Student: How does a binder grip a site that mixes exposed aromatic rings with charged side chains and backbone polar groups? The target is a HigB family toxin from a type II toxin-antitoxin system of unclassified Rhodospirillaceae.

Target: MRVFNTQTLLAYGKDHAGSEQPFRELAKTLRDANWTSFEDVRKAYPPLRSVKGERVIFNVNGNEYRVVAAMDYTRKGVFIKFVGTHAEYDKIGPETVNQY

Starting minibinder: MTLEELEKIIKSPEDIPEALKTAPKEEAGQVFVNIIRVMLRQYSPKEAKKAFDIAFDALVELEEEGLYDVNFTDDDYEEVLNLLEEASQ

This is the structural model for those sequences.
Amino acid sequence: MRVFNTQTLLAYGKDHAGSEQPFRELAKTLRDANWTSFEDVRKAYPPLRSVKGERVIFNVNGNEYRVVAAMDYTRKGVFIKFVGTHAEYDKIGPETVNQY
Amino acid sequence: MTLEELEKIIKSPEDIPEALKTAPKEEAGQVFVNIIRVMLRQYSPKEAKKAFDIAFDALVELEEEGLYDVNFTDDDYEEVLNLLEEASQ
Repeated sequence: MRVFNTQTLLAYGKDHAGSEQPFRELAKTLRDANWTSFEDVRKAYPPLRSVKGERVIFNVNGNEYRVVAAMDYTRKGVFIKFVGTHAEYDKIGPETVNQY
Repeated sequence: MTLEELEKIIKSPEDIPEALKTAPKEEAGQVFVNIIRVMLRQYSPKEAKKAFDIAFDALVELEEEGLYDVNFTDDDYEEVLNLLEEASQ
């Protein structure tokens, strides 16, 4: 996929103990992927959720962190919209959040 | 970079990666929008669609090579898509 804000993911992983490798793995998975639908994402990365507006929520390091990404499957674009803890995620609207 | 500056340096889609590389990372989304405007004004909707793919890939490569995030907003992306949609009518 054509992924934007990858450095945001990597920096977050470095700042949060035990999460550097899981965030590096997510960034690599997104970069190497060629997904055409949510079904493709679900097959490749099973512990995830979709929301309205073609947004996907990834769990990182078990259930500890959440990443919200906007997906453009037609143009193979991935736009990181949120990175945070599960508790922080519960306070935002995943359909509209835009931290980046 | 202004639209006028880009008109002077973009002679073909192959010029797009260097134009984006030359622009400040803070202007990347705005420059992308203006590149599509140049392509639509001076060439064709078909050339503008080709320019979109070249520019989109060039921005991804720029972030990866530079190890930084460019300024490319939802509004910038939506404007590019709207320009291409209008041109296809």

Tutor: It has to cover the rings without stranding polar groups. Every structure and outcome here is computed, not measured. Each round's replacements go into the template, the best binder so far.

Student: In the binder, Glu64 on helix 4 pairs with target Arg31, and Asp74 on helix 5 bonds to target Lys81 and Asn98. Should I prioritize E64L/D74E?

Tutor: No particular reason; predicted binding is unchanged. Leu64 only grazes Arg31, while Glu74 keeps Lys81 and trades Asn98 for target Phe79. Gains and losses may cancel. The template stays.

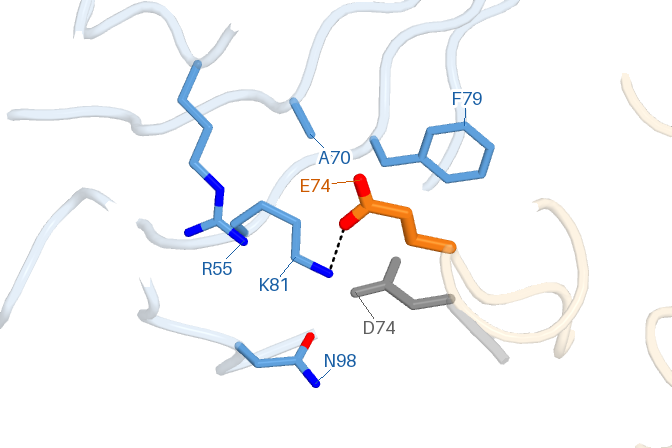
D74E near target Phe79, Lys81 and Asn98, with the old side chain gray, the new orange and target residues blue. The close-ups each come from a single predicted structure, whose polar contacts are dashed; some don't hold up in repeat predictions, and the text doesn't count them.

Student: Glu63 hydrogen-bonds to the backbone of target Asn5. Assume E63L is introduced. Is binding predicted to drop?

Tutor: Yes, steeply, and no reliable complex emerges. A bulky, greasy side chain may suit this polar edge poorly.

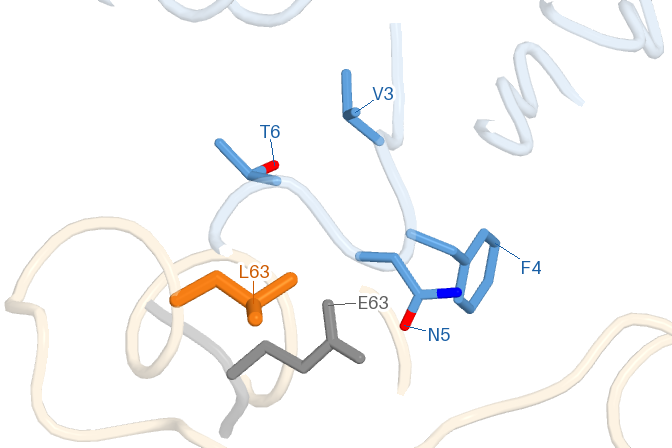
E63L near target Phe4 and Asn5.

Student: Val60 rests against target Arg2 and Phe4. Does V60L bind more tightly in the model?

Tutor: No, predicted binding is far weaker, with no convincing placement. Perhaps the longer leucine has too little room.

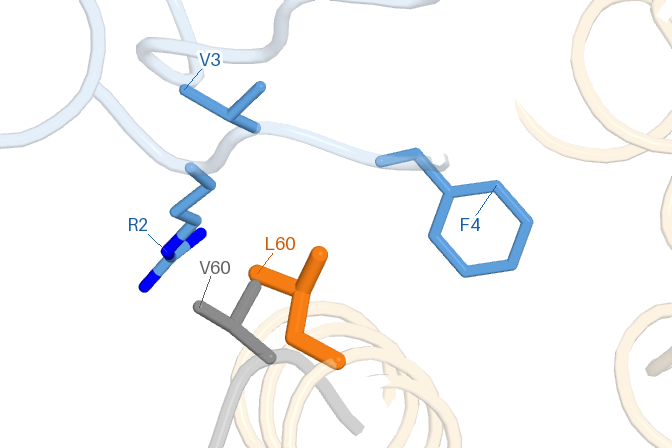
V60L near target Arg2 and Phe4.

Student: Loop residue Leu67 brushes target Gln7; Tyr77 hydrogen-bonds to target Asp72 and lies against it and Phe79. Is L67A/Y77W a priority?

Tutor: No, expected binding falls sharply and the docking becomes uncertain. Tryptophan is bulkier and lacks the hydroxyl, but either replacement could be responsible.

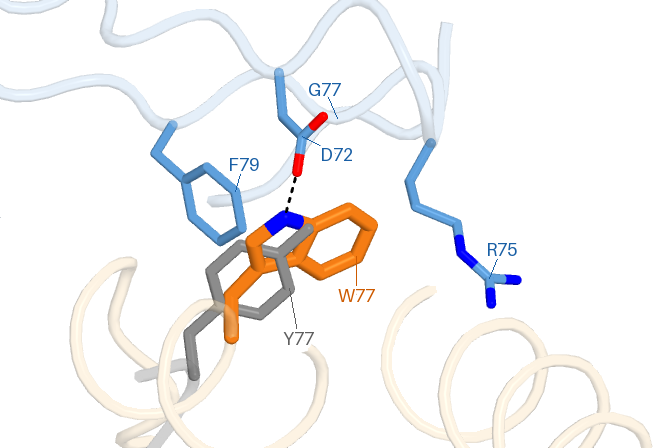
Y77W near target Asp72 and Phe79.

Student: Suppose we introduce K49Y/L67G, where Lys49 has no lasting contact and Leu67 skims target Gln7. Is a drop predicted?

Tutor: No, binding is predicted to rise, and this becomes the template. Tyr49 makes no stable contact and Gly67 hardly reaches Gln7, so contacts don't explain the gain.

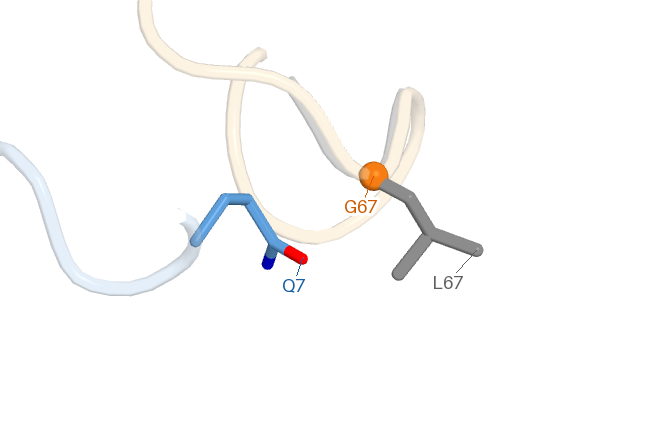
L67G near target Gln7.

Student: Thr22 on helix 2 holds no contact, while Phe56 covers target Arg2, Phe4, Arg75, Gly77 and Phe79. Does T22K/F56M bind more tightly?

Tutor: Yes, by prediction, so both are carried forward. Lys22 stays off the interface and Met56 keeps only Arg2 and Phe4. Flexible methionine may fit more comfortably, though neither replacement is tried alone.

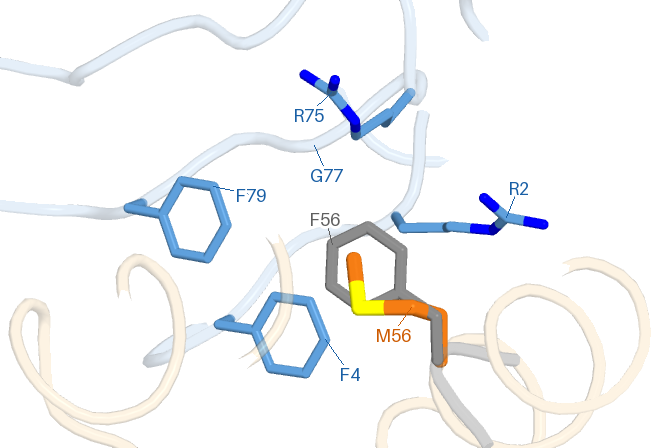
F56M near target Arg2, Phe4 and Phe79.

Student: Ile54 doesn't consistently touch the target. Should I prioritize I54V?

Tutor: There's no reason to; computed binding is about the same. Valine makes no lasting contact either, and the template stands.

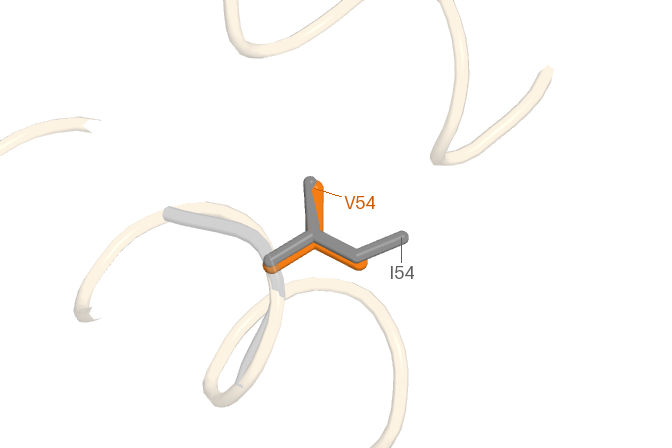
I54V, with no target residue close enough to draw.

Student: Loop residue Asp69 touches target Asn5 and Gln7, and hydrogen-bonds to the backbone of Thr6, Gln7 and Thr8 and to Thr8's side chain. Binder Phe72 meets target Phe4. With D69L/F72L, is binding predicted to drop?

Tutor: Yes, greatly. Leu72 still meets Phe4, but Leu69 merely touches Asn5. Aspartate probably caps the target helix, accepting hydrogen bonds from its exposed backbone NH groups, which leucine cannot do.

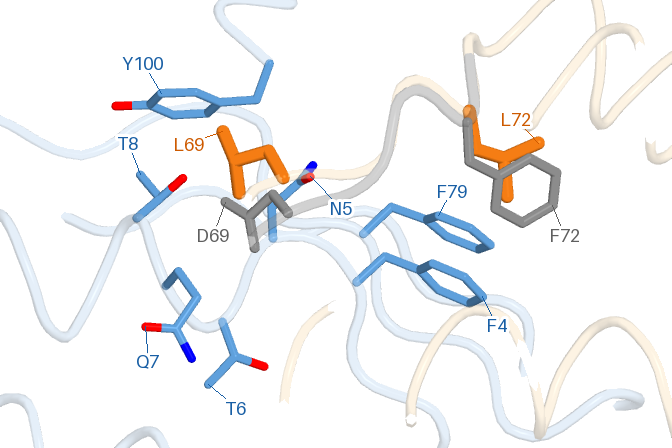
D69L/F72L near target Phe4 and Asn5 through Thr8.

Student: Leu59 sits against target Phe4, and Leu81 against target Arg75. Is L59Q/L81G a tighter binder?

Tutor: No, it is modelled as much weaker, without a dependable binding mode. Both remove hydrophobic surface, and glycine may also loosen helix 5.

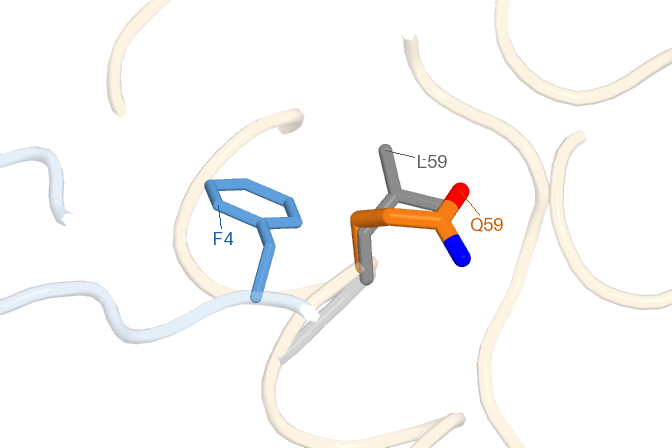
L59Q near target Phe4.

Student: Tyr77 bonds to target Asp72 and leans on Phe79. Should Y77N be high on my list?

Tutor: No, predicted binding falls. Asparagine keeps both contacts, but neighboring binder residues shift: Asp74 loses Asn98 and Leu81 loses Arg75. The larger ring may help position helix 5.

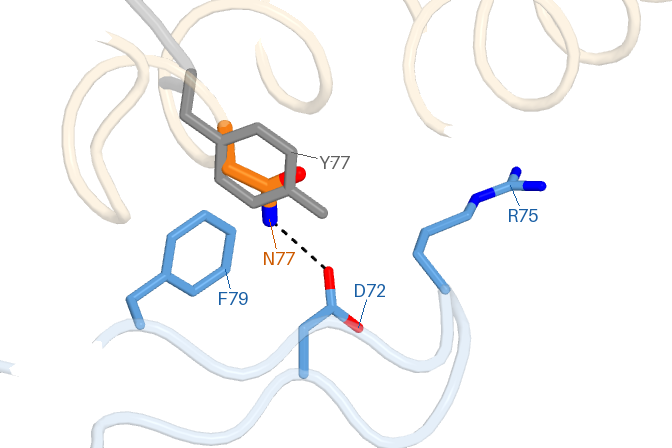
Y77N near target Asp72 and Phe79.

Student: Return to Asp69 at the target's helix tip and Phe72 on its Phe4. Would D69N/F72L lower predicted binding?

Tutor: No, it's predicted to stay level, so the template holds. Asn69 retains hydrogen bonds to Gln7's backbone and Thr8, and Leu72 retains Phe4. This differs from D69L/F72L only at 69, which points to hydrogen bonding there.

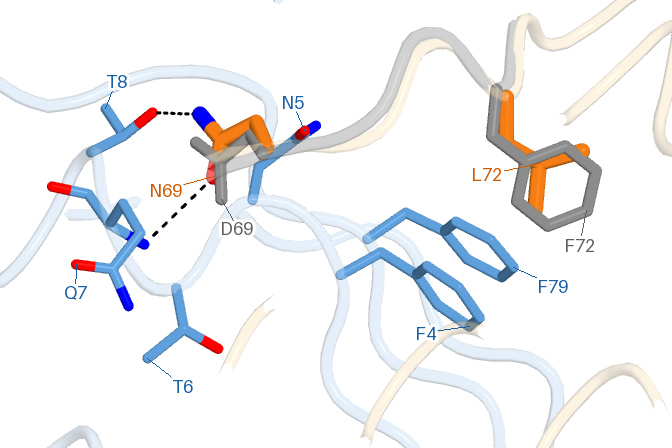
D69N/F72L near target Phe4, Gln7 and Thr8.

Student: Asp74 forms a salt bridge with target Lys81 and a hydrogen bond with Asn98. Does D74S bind more tightly?

Tutor: No, expected binding is far weaker. Serine only hydrogen-bonds to Lys81. Since the Glu74 variant held level without Asn98, the negative charge probably matters most.

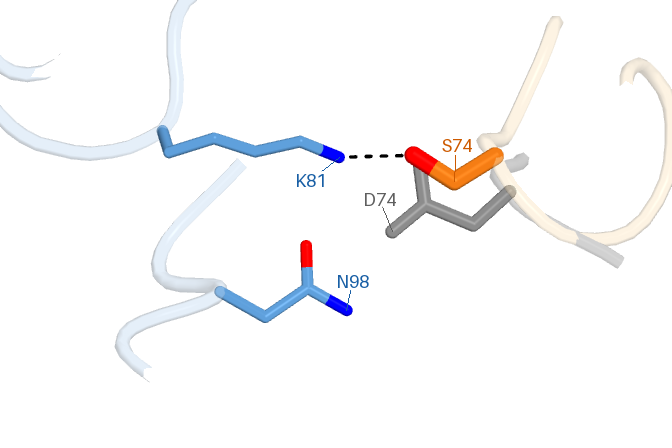
D74S near target Lys81 and Asn98.

Student: Phe52 lies against target Arg75, and Asp57 pairs with target Arg2. Should I prioritize F52A/D57Q?

Tutor: No, deprioritize it; predicted binding plunges. Ala52 loses Arg75, and Gln57 reduces the salt bridge to a hydrogen bond. Either loss could matter.

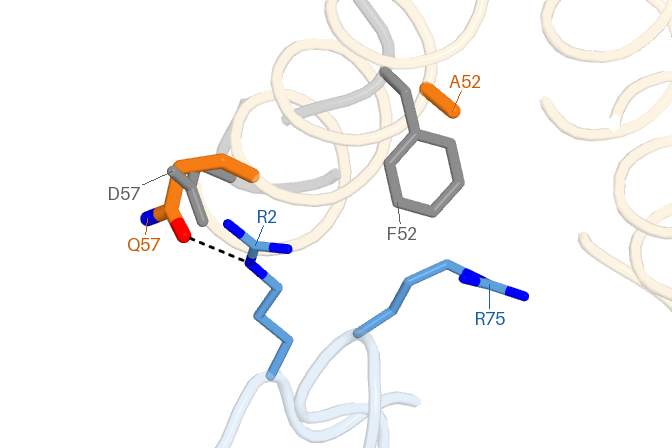
F52A/D57Q near target Arg2 and Arg75.

Student: In this template, Glu63 only grazes target Val3, Phe4, Asn5 and Gln7. Assume E63S is introduced. Is a drop predicted?

Tutor: No, a rise is predicted, and we have a new template. Serine just brushes Gln7, so no new bond explains it. Given the leucine result, a small polar group may simply be easier to accommodate.

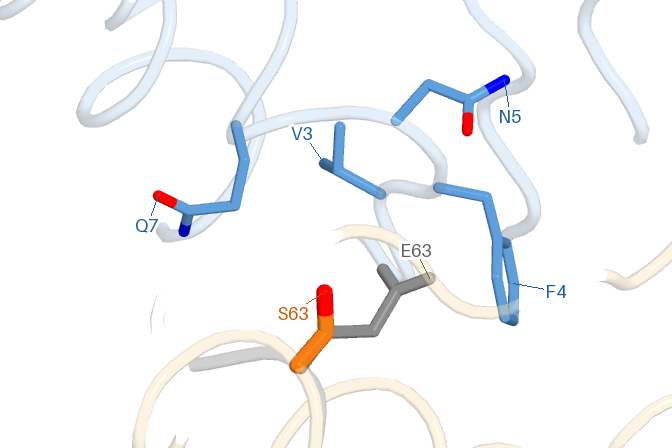
E63S near target Val3, Phe4, Asn5 and Gln7.

Student: Met56 touches target Arg2 and Phe4, and Asp69 still caps the target helix. Does M56I/D69N tighten binding?

Tutor: No, computed binding is much weaker. Ile56 keeps both partners, but Asn69 now has no stable contact and binder Leu59 leaves Phe4. Branched isoleucine may shift the fit, or asparagine may be a fragile cap on this template.

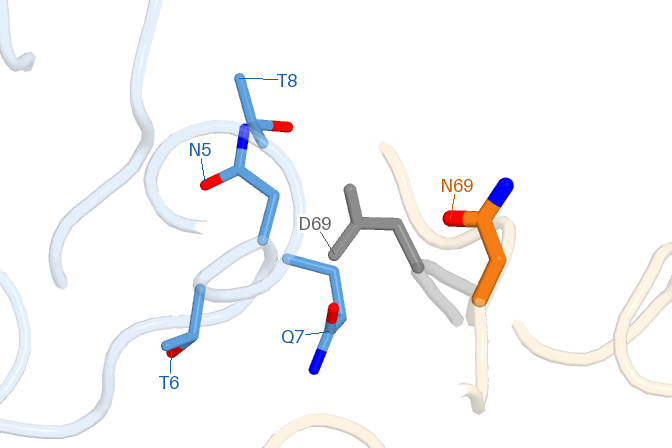
D69N near target Asn5 through Thr8.

Student: Phe52 contacts target Arg75, while Ser63 skims target Gln7. Does F52V/S63T deserve priority?

Tutor: Not especially; predicted binding barely moves, and the template remains. Val52 still reaches Arg75, and Thr63 grazes target Val3 and Phe4. A ring at 52 seems dispensable.

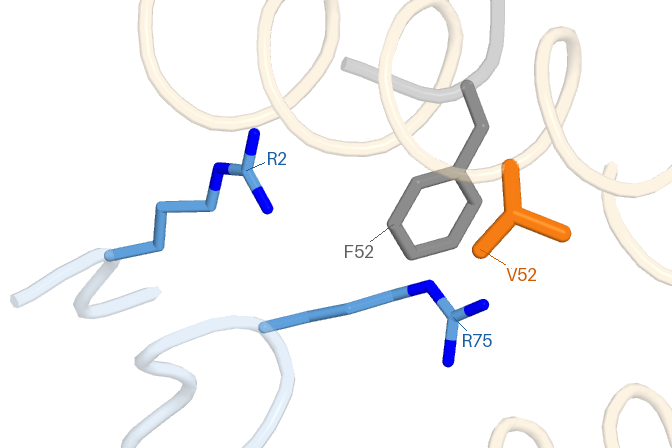
F52V near target Arg2 and Arg75.

Student: Asp53 pairs with target Arg2, and Tyr77 engages target Asp72 and Phe79. Is D53L/Y77Q predicted to reduce binding?

Tutor: Yes, severely. Leu53 gives up the salt bridge and touches target Arg75, while Gln77 keeps both partners. Losing the charge or the ring could explain it.

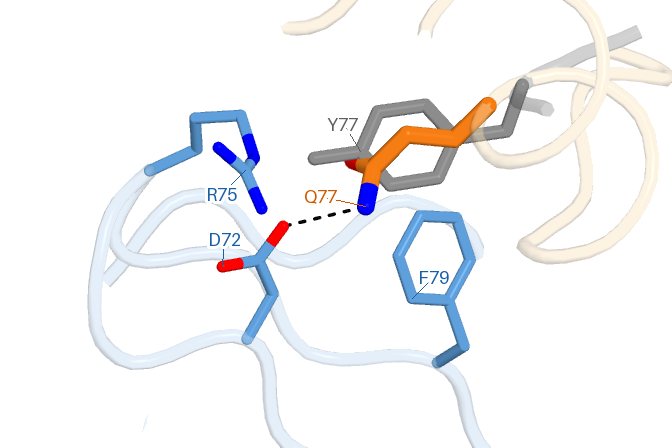
Y77Q near target Asp72, Arg75 and Phe79.

Student: With Asp69 capping the target helix and Leu81 on target Arg75, does D69H/L81E bind more tightly?

Tutor: No, it's predicted far weaker, and no trustworthy arrangement appears. Histidine may be too bulky for the cap, and glutamate gives up hydrophobic surface; their effects can't be separated.

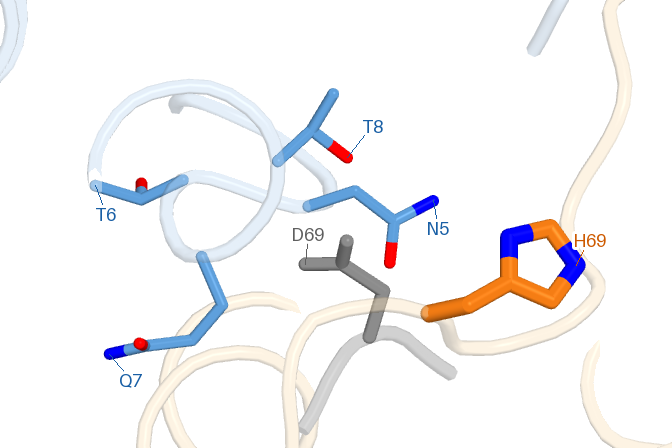
D69H near target Asn5 through Thr8.

Student: Leu59 touches target Phe4, and Ser63 is just within reach of target Gln7. Should I prioritize L59F/S63Y?

Tutor: No, predicted binding falls a long way, leaving the complex poorly defined. Two added rings a helical turn apart may crowd the interface.

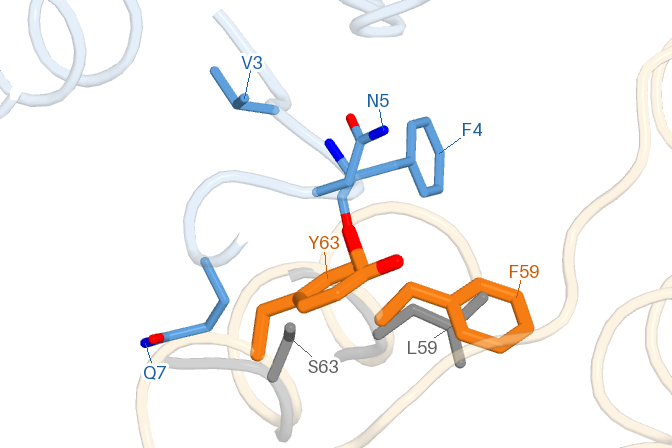
L59F/S63Y near target Phe4, Asn5 and Gln7.

Student: Which design comes out best overall?

Tutor: The one carrying T22K/K49Y/F56M/E63S/L67G. It is predicted to bind far better than the start, with a confidently modelled interface.

Its sequence: MTLEELEKIIKSPEDIPEALKKAPKEEAGQVFVNIIRVMLRQYSPKEAYKAFDIAMDALVELSEEGGYDVNFTDDDYEEVLNLLEEASQ

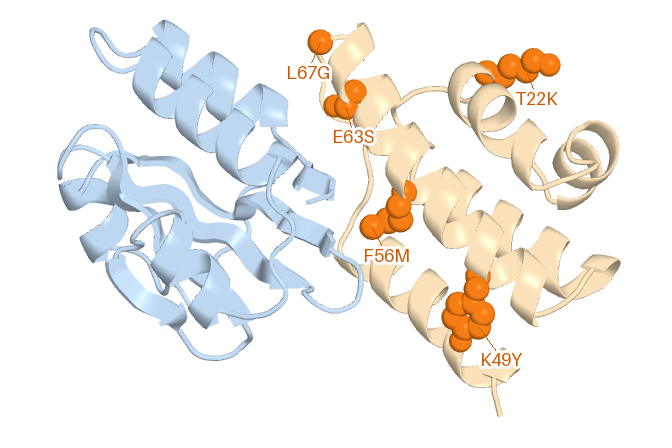
The final complex, target pale blue and binder pale orange, with side chains that differ from the start as orange spheres.

Student: So what does this target want from a binder?

Tutor: The predictions favor a hydrophobic patch over target Phe4, built from binder Met56, Leu59, Val60 and Phe72. Around it they favor acids: Asp53 and Asp57 for target Arg2, Asp74 for target Lys81, and Asp69 at the tip of the target helix, where asparagine is an inconsistent substitute. Glu64's pairing with target Arg31 looks less essential.

They also favor binder Tyr77 against target Asp72 and Phe79, hydrophobic side chains at 52 and 81 beside target Arg75, and a small polar residue at 63. They argue against added bulk at 60, large hydrophobic groups at 63, removing the charge at 74, shrinking Tyr77 and losing the hydrogen bonds at 69. Preferences drawn only from paired replacements are the least certain.